# Minibinder designs against a histidine kinase dimerization/phospho-acceptor domain-containing protein

Target, from Gammaproteobacteria: KLNPNTTRELTPLVSNLNRLVRSERERYDKYPTTLTDLTHSLKTPLAVMQSTLRSLRGENISVDEAEPVMLEQISRISQQIGYYLHRASMRSG

Starting binder: MKKKDYEDFIEKLIKAIIKIYKFNYGILKIIINIHDHHDPDDPNEEDLDEIEEQVRKMAEEVEKLHKFPGDDDDDDDDDLFEIFFRKR

A model of the two together, with the target as the first chain:
């Protein structure tokens, strides 16, 4: 039982931790669903980054237009990764 | 699922996530360096090439996770899934 007093920004982290703990205790057919959720969450910002870089190299958008989009996707990826890295580092806590 | 198989799965997942995080942070550092040291109106192709490479490496690592055994494209990851699901 985790002690979640979560803000809205931390809710996905706590939810993913609880989901993975339950998956470990339930049947293994739940593992692909959890992993699929993570990979799908990472694919969307990666696709946006790839599309943005392609548009920038093709001069369809300016650097001023591309930079905030790239930074937003980097932030989204960091948030998703942070949830799983924090869970993985629970070996220390 | 056997305890050893679960530990191997978790270890591979953690390693892939760490790689993706490192590539993502690398992209951020490149963007910050361009903003701080170069004319942001004229990013050179070397910086763009490096960012594209880091994004490609992240996509590759995500594809490794996506190919985990719920899908039909699972050659690289089938050792973990085969231990859990299909070898029995």
């Amino acid at each position: 039982k985790l002690n979640p007093n979560t803000t809205r920004e931390l809710t996905p982290l706590v939810s993913n931790l609880n989901r993975l703990v339950r998956s470990e205790r339930e049947r293994y057919d739940k593992y692909p669903t959890t992993l699929t959720d993570l990979t799908h969450s990472l694919k969307t910002p990666l696709a946006v980054m790839q599309s943005t870089l392609r548009s920038l190299r093709g001069e369809n958008i300016s650097v001023d237009e591309a930079e905030p989009v790239m930074l937003e996707q980097i932030s989204r990826i960091s948030q998703q990764i942070g949830y799983y890295l924090h869970r993985a580092s629970m070996r220390s806590g | 699922m056997k305890k050893k198989d679960y530990e191997d799965f978790i270890e591979k997942l953690i390693k892939a996530i760490i790689k993706i995080y490192k590539f993502n942070y690398g992209i951020l550092k490149i963007i910050i360096n361009i903003h701080d040291h170069h004319d942001p109106d004229d990013p050179n192709e070397e910086d763009l090439d490096e960012i594209e490479e880091q994004v490609r490496k992240m996509a590759e690592e995500v594809e490794k996770l996506h190919k985990f055994p719920g899908d039909d494209d699972d050659d690289d990851d089938d050792d973990l899934f085969e231990i859990f699901f299909r070898k029995r």

All structures and binding outcomes here come from computation, and none has been measured.

## Design 1: H38S

The binder's H38 sits in a loop and has no steady contact with the target. With serine there, the design ranks better and becomes the incumbent. S38 makes no steady contact either, so the interface does not explain the gain.

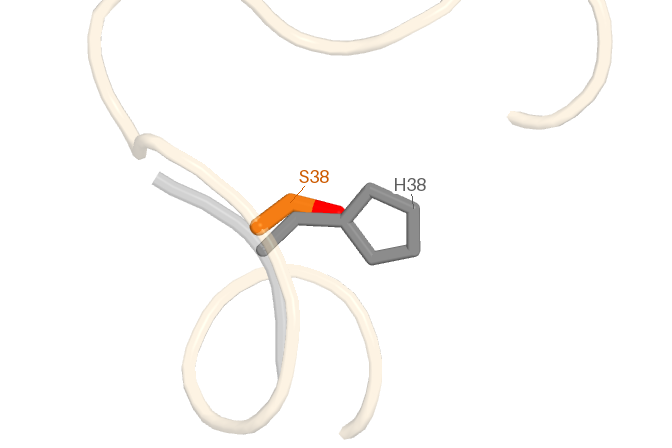
H38S with the two binders overlaid and no target residue near enough to draw; close-ups show old side chains in gray, new ones in orange and target residues in blue. In every panel, a dashed line is a polar contact in that particular model; the text follows the consensus of the predictions, so the two can differ.

## Design 2: I31T + H35K

Both positions lie in the binder's first helix, where I31 packs against target L71 and H35 rests on and hydrogen-bonds to target E67. Predicted affinity increases sharply, and both replacements carry forward.

The pose shifts. K35 lies against target V63 and E67 and forms salt bridges with D64 and E67, while T31 only grazes its neighbors. A long, positive side chain plausibly suits this acidic patch, though the two replacements share the credit.

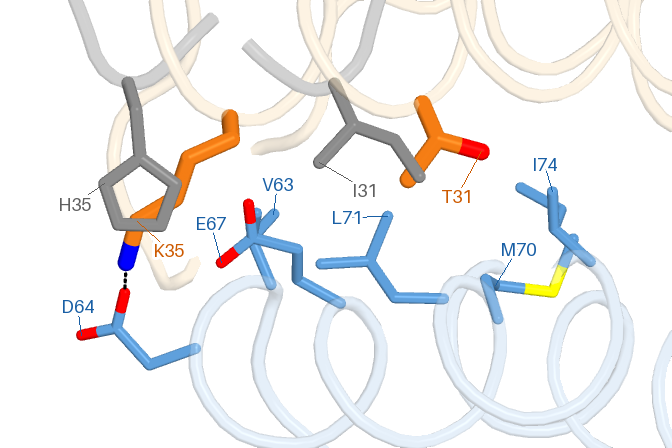
I31T + H35K beside target V63, D64, E67, M70, L71 and I74.

## Design 3: F9Y + P43V

Binder F9, in the first helix, touches target Y31, and the loop residue P43 touches target L56 and V63. The ranking is about the same, so the incumbent stays. Y9 and V43 keep those partners, which suggests that both sites accept a side chain of similar character.

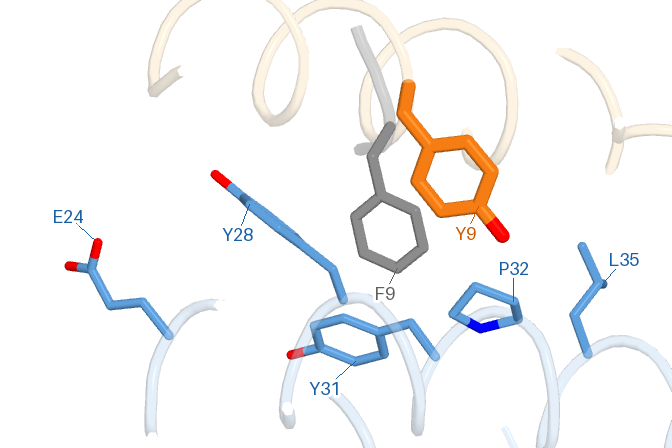
F9Y among target E24, Y28, Y31, P32 and L35.

## Design 4: D41S + D49V

In the binder, loop residue D41 brushes target E59 and S62, and D49 in the second helix forms a salt bridge with target R57. Predicted affinity is essentially unchanged, and neither replacement is kept. The pose shifts, S41 has no steady partner and V49 scarcely reaches R57. The bridge appears dispensable, perhaps because binder E52 also pairs with that arginine.

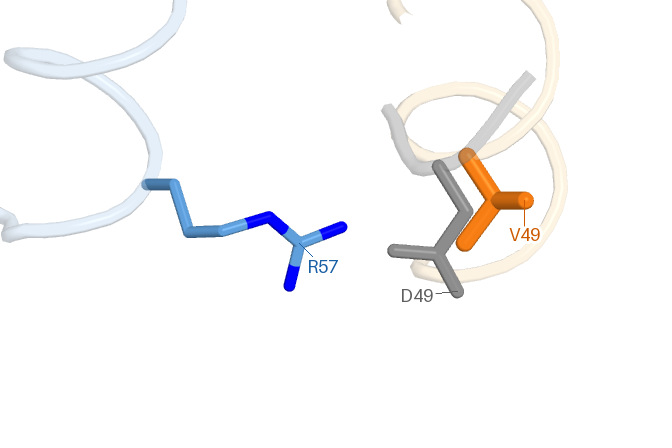
D49V next to target R57.

## Design 5: T31V

Binder T31 lightly touches target E67, M70, L71 and I74. When valine swaps its hydroxyl for a methyl group, the modelled interaction gets weaker and the incumbent stands.

V31 packs against target L71, but the pose moves, and binder I17 and I20 lose contacts with target L85, L38 and I81. A small polar residue may suit this border between acidic and hydrophobic surface better than a purely nonpolar one.

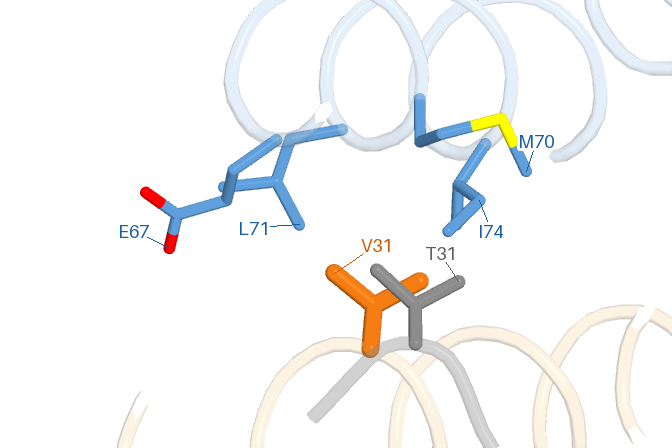
T31V with target E67, M70, L71 and I74.

## Design 6: F81M

F81, in the binder's third helix, has no steady target partner. Methionine leaves the ranking about level and is not adopted. M81 also lacks steady contacts, consistent with a position outside the interface.

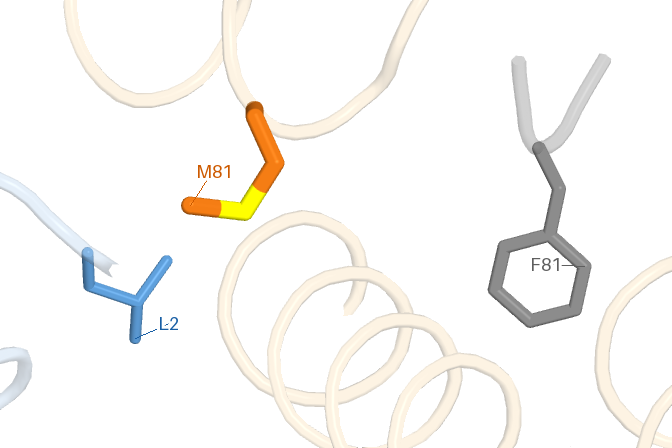
F81M near target L2, with the two binders overlaid.

## Design 7: D5I + F9Q

In the binder's first helix, D5 makes no steady contact and F9 rests on target Y31. This design ranks far worse and is dropped, with no reliable placement on the target. Polar glutamine may be a poor substitute for a ring against Y31, but the loss of charge at position 5 could also be responsible.

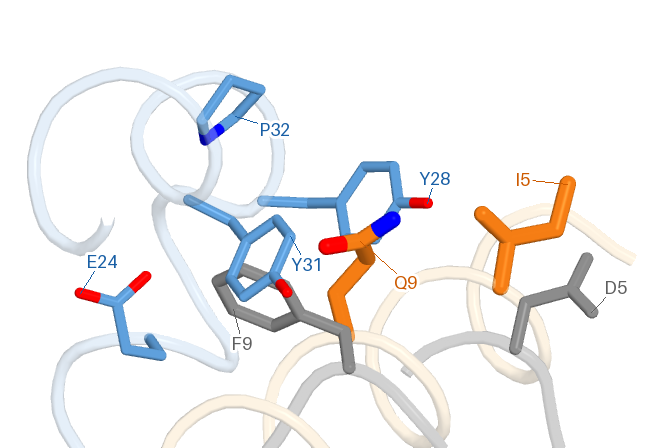
D5I + F9Q overlaid on the incumbent's pose, near target E24, Y28, Y31 and P32.

## Design 8: F9L + L13F

Binder F9 contacts target Y31, and L13, one helical turn along, contacts target L35. Predicted affinity holds about steady, leaving the incumbent in place.

L9 still meets Y31, so a ring seems unnecessary there. F13 reaches target L20, Y31, L35 and L38, but the pose shifts and binder I20 and F23 lose hydrophobic contacts, which may cancel the benefit.

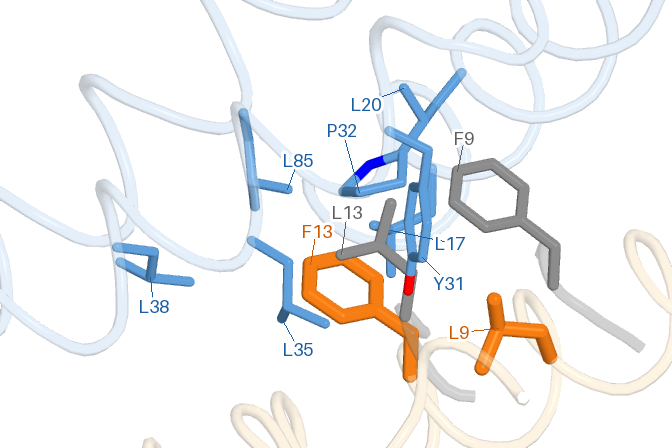
F9L + L13F among target L17, L20, Y31, P32, L35, L38 and L85.

## Design 9: D49Y + H66E

These replacements fall in the binder's second helix, where D49 pairs with target R57 and H66 lies against target H40. The modelled interaction gets stronger, and this design takes over as the incumbent.

E66 packs against target T39 and forms a salt bridge with K43, while Y49 hardly touches R57. Binder T31, M58 and F85 gain contacts with target L71, I77 and Q50, though I20 and F23 lose some. The new charge pair is a likely contributor, but neither replacement is tested alone.

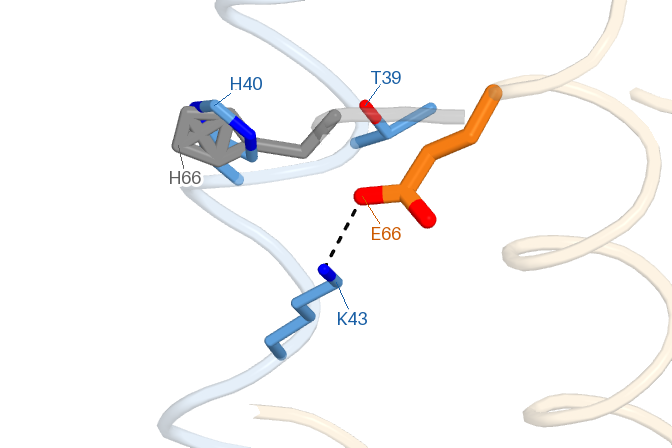
H66E with target T39, H40 and K43, the two binders overlaid.

## Design 10: N24L

N24, in the binder's first helix, packs against target I74 and I77 and hydrogen-bonds to both S78 and the backbone of I74. With leucine, predicted affinity decreases, so asparagine stays.

L24 touches all three residues but cannot form either hydrogen bond, and the pose shifts. The amide probably helps fix the helix in position in a way that nonpolar packing cannot.

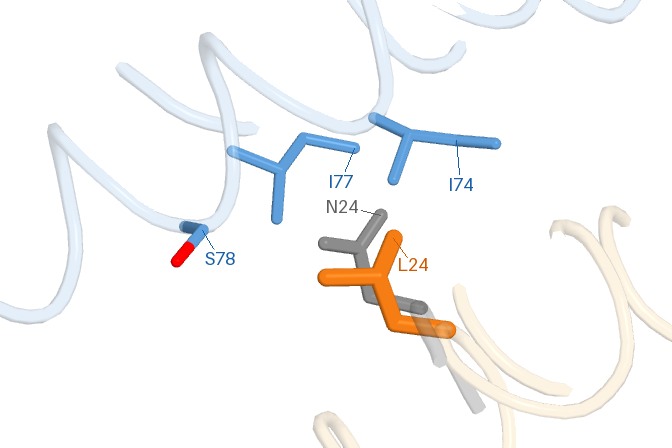
N24L against target I74, I77 and S78.

## Design 11: L48V + P69A

Binder L48, in the second helix, lies against target L56 and R57, while P69 sits in a loop without a steady partner. The pair ranks worse and is set aside. A69 picks up target L35, but V48 barely reaches either of leucine's partners. The shorter side chain is the likelier cause, although two things change at once.

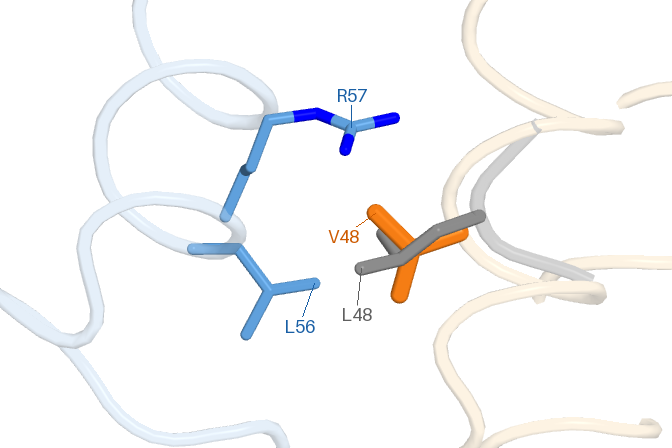
L48V beside target L56 and R57.

## Design 12: N24L + I51L

Binder N24 supplies the hydrogen bonds to target I74 and S78, and I51 in the second helix touches target L53 and M70. The modelled interaction gets weaker, and the incumbent remains.

L51 keeps both partners. L24 again packs without hydrogen bonds, and binder K35 loses its salt bridge to target D64. Since N24L is also unfavorable alone, it probably accounts for the decline.

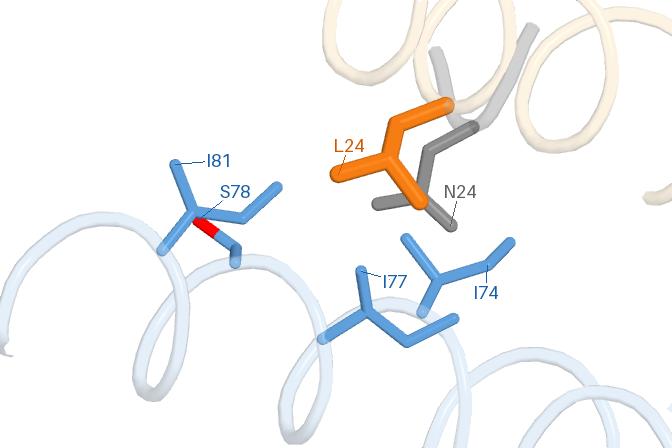
N24L with target I74, I77, S78 and I81.

## Design 13: R56L

R56, in the binder's second helix, makes only glancing contact with target Q50. Predicted affinity decreases steeply with leucine, and the replacement is rejected. No dependable pose emerges, which so faint a contact does not explain. The arginine may matter to the binder's own fold or charge balance.

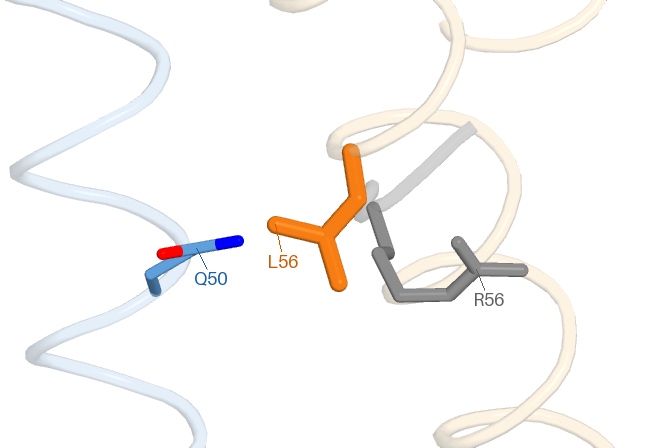
R56L near target Q50, overlaid on the incumbent's pose.

## Design 14: F81M

This replacement returns on the current incumbent, where binder F81 still has no steady contact. Once again the ranking hardly moves, and phenylalanine is retained. M81 finds no partner, and binder F85 loses its contact with target Q50 at no evident cost.

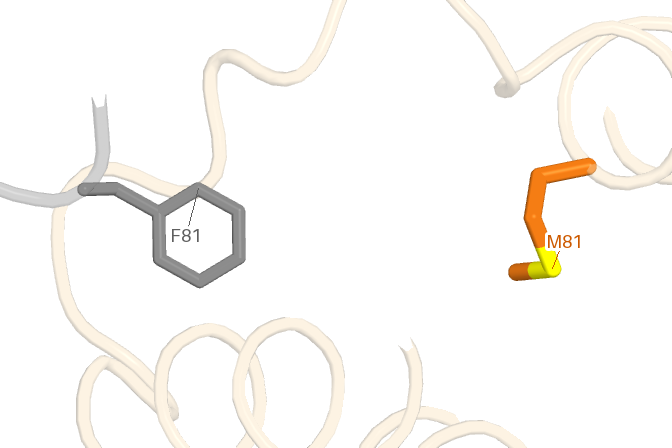
F81M with the two binders overlaid and no target residue near enough to draw.

## Design 15: I27T + P43V

Binder I27 packs from the first helix against target M49 and I74, and P43 sits against target L56 and V63. The design ranks far worse and is discarded, its position on the target uncertain.

P43V was tolerated in design 3, albeit on an earlier incumbent, so suspicion falls on I27T. Threonine would put a smaller, polar side chain against two hydrophobic ones.

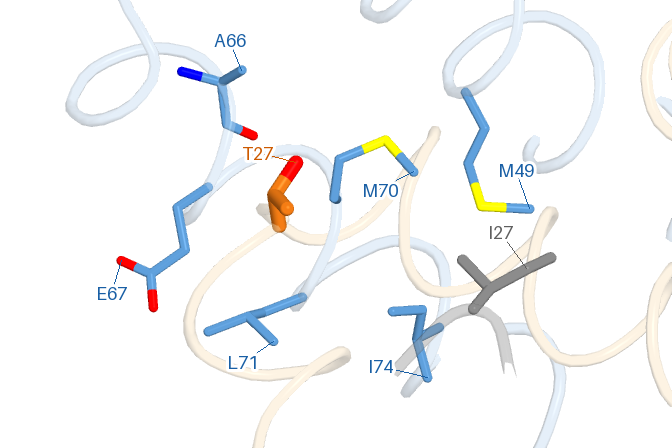
I27T overlaid on the incumbent's pose, among target M49, A66, E67, M70, L71 and I74.

## Design 16: I27W + K87W

Tryptophan replaces both binder I27, which contacts target M49 and I74, and K87, which skims target R54 from the terminal loop. The modelled interaction gets much weaker, and the incumbent holds.

The complex has no trustworthy pose. Tryptophan may be too bulky at position 27, which with design 15 suggests a need for a medium-sized hydrophobic residue. K87W could also contribute.

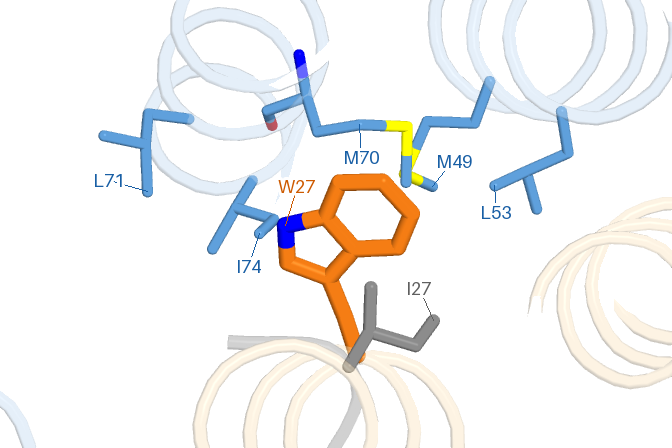
I27W overlaid on the incumbent's pose, among target M49, L53, M70, L71 and I74.

## Design 17: P69A

The binder's loop residue P69, which has no steady contact, is now replaced alone. Predicted affinity stays about the same, and the replacement is not kept. A69 touches target L35 as before, without apparent benefit. This neutral result points to L48V as the source of the loss in design 11.

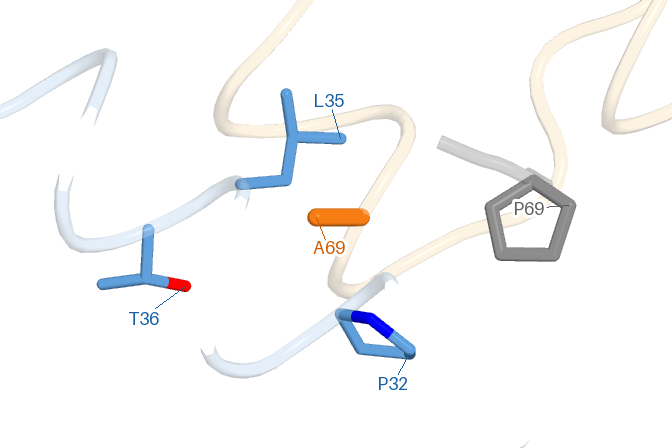
P69A near target P32, L35 and T36, with the two binders overlaid.

## Design 18: L28I + R88V

Binder L28, in the first helix, rests on target I74, and the terminal R88 just brushes target R54. Together the replacements rank far worse, and neither carries forward.

No pose can be assigned with confidence. Isoleucine branches closer to the backbone than leucine and may fit poorly against I74, but its effect cannot be separated from the loss of the arginine.

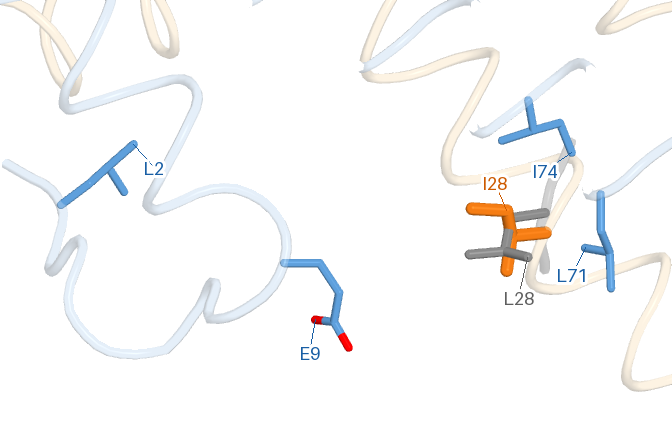
L28I with target L2, E9, L71 and I74.

## Design 19: K35N + V55M

Binder K35 touches target V63 and forms salt bridges with D64 and E67, while V55 in the second helix packs against target M49, Q50 and L53. Predicted affinity decreases greatly, and the incumbent is unchanged.

The binder has no reliable placement. Asparagine lacks the charge needed for the bridges, and methionine may crowd the space that valine fills. Either could explain the result.

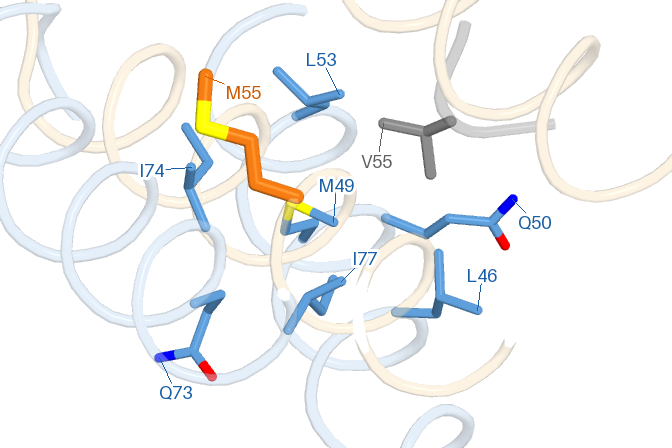
V55M overlaid on the incumbent's pose, among target L46, M49, Q50, L53, Q73, I74 and I77.

## The best design

Design 9 is the best overall, carrying I31T + H35K + H38S + D49Y + H66E. It ranks far better than the starting binder, and its interface is predicted with confidence.

Final binder: MKKKDYEDFIEKLIKAIIKIYKFNYGILKITINIKDHSDPDDPNEEDLYEIEEQVRKMAEEVEKLEKFPGDDDDDDDDDLFEIFFRKR

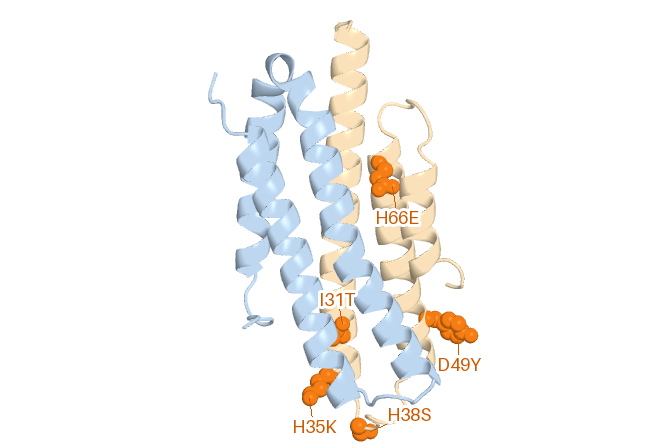
The final complex, with the target in pale blue, the binder in pale orange and side chains that differ from the start as orange spheres.

## What this target wants from a binder

The predictions favor two helices laid along a largely hydrophobic surface. From the binder's first helix, L13, I17, I20 and Y21 cover target L35, Y84, L85, L42 and I81, while I27 and L28 meet I74. From the second, L48, I51, V55, M58 and V62 follow target L56, L53, M49 and L46. Leucine's reach appears useful at binder position 48. Positions 27, 28 and 55 seem best left as they are, though the evidence comes from paired replacements.

Polar side chains are favored where the target offers a partner. The clearest case is binder N24, with hydrogen bonds to target S78 and the I74 backbone. The best design also sets K35 against target D64 and E67, E66 against K43, and E45 and E52 against R57. Threonine is preferred to valine at binder position 31. Position 9 accepts aromatic or aliphatic residues, and the salt bridge from position 49 appears optional.

The predictions argue against making binder positions 24, 31 or 56 nonpolar, and more tentatively against shortening L48, removing the charge at 35, or putting a polar or very large residue at 27. Contacts alone are an incomplete guide: extra packing does not always improve the ranking, and positions 38 and 56 affect it with little or no target contact.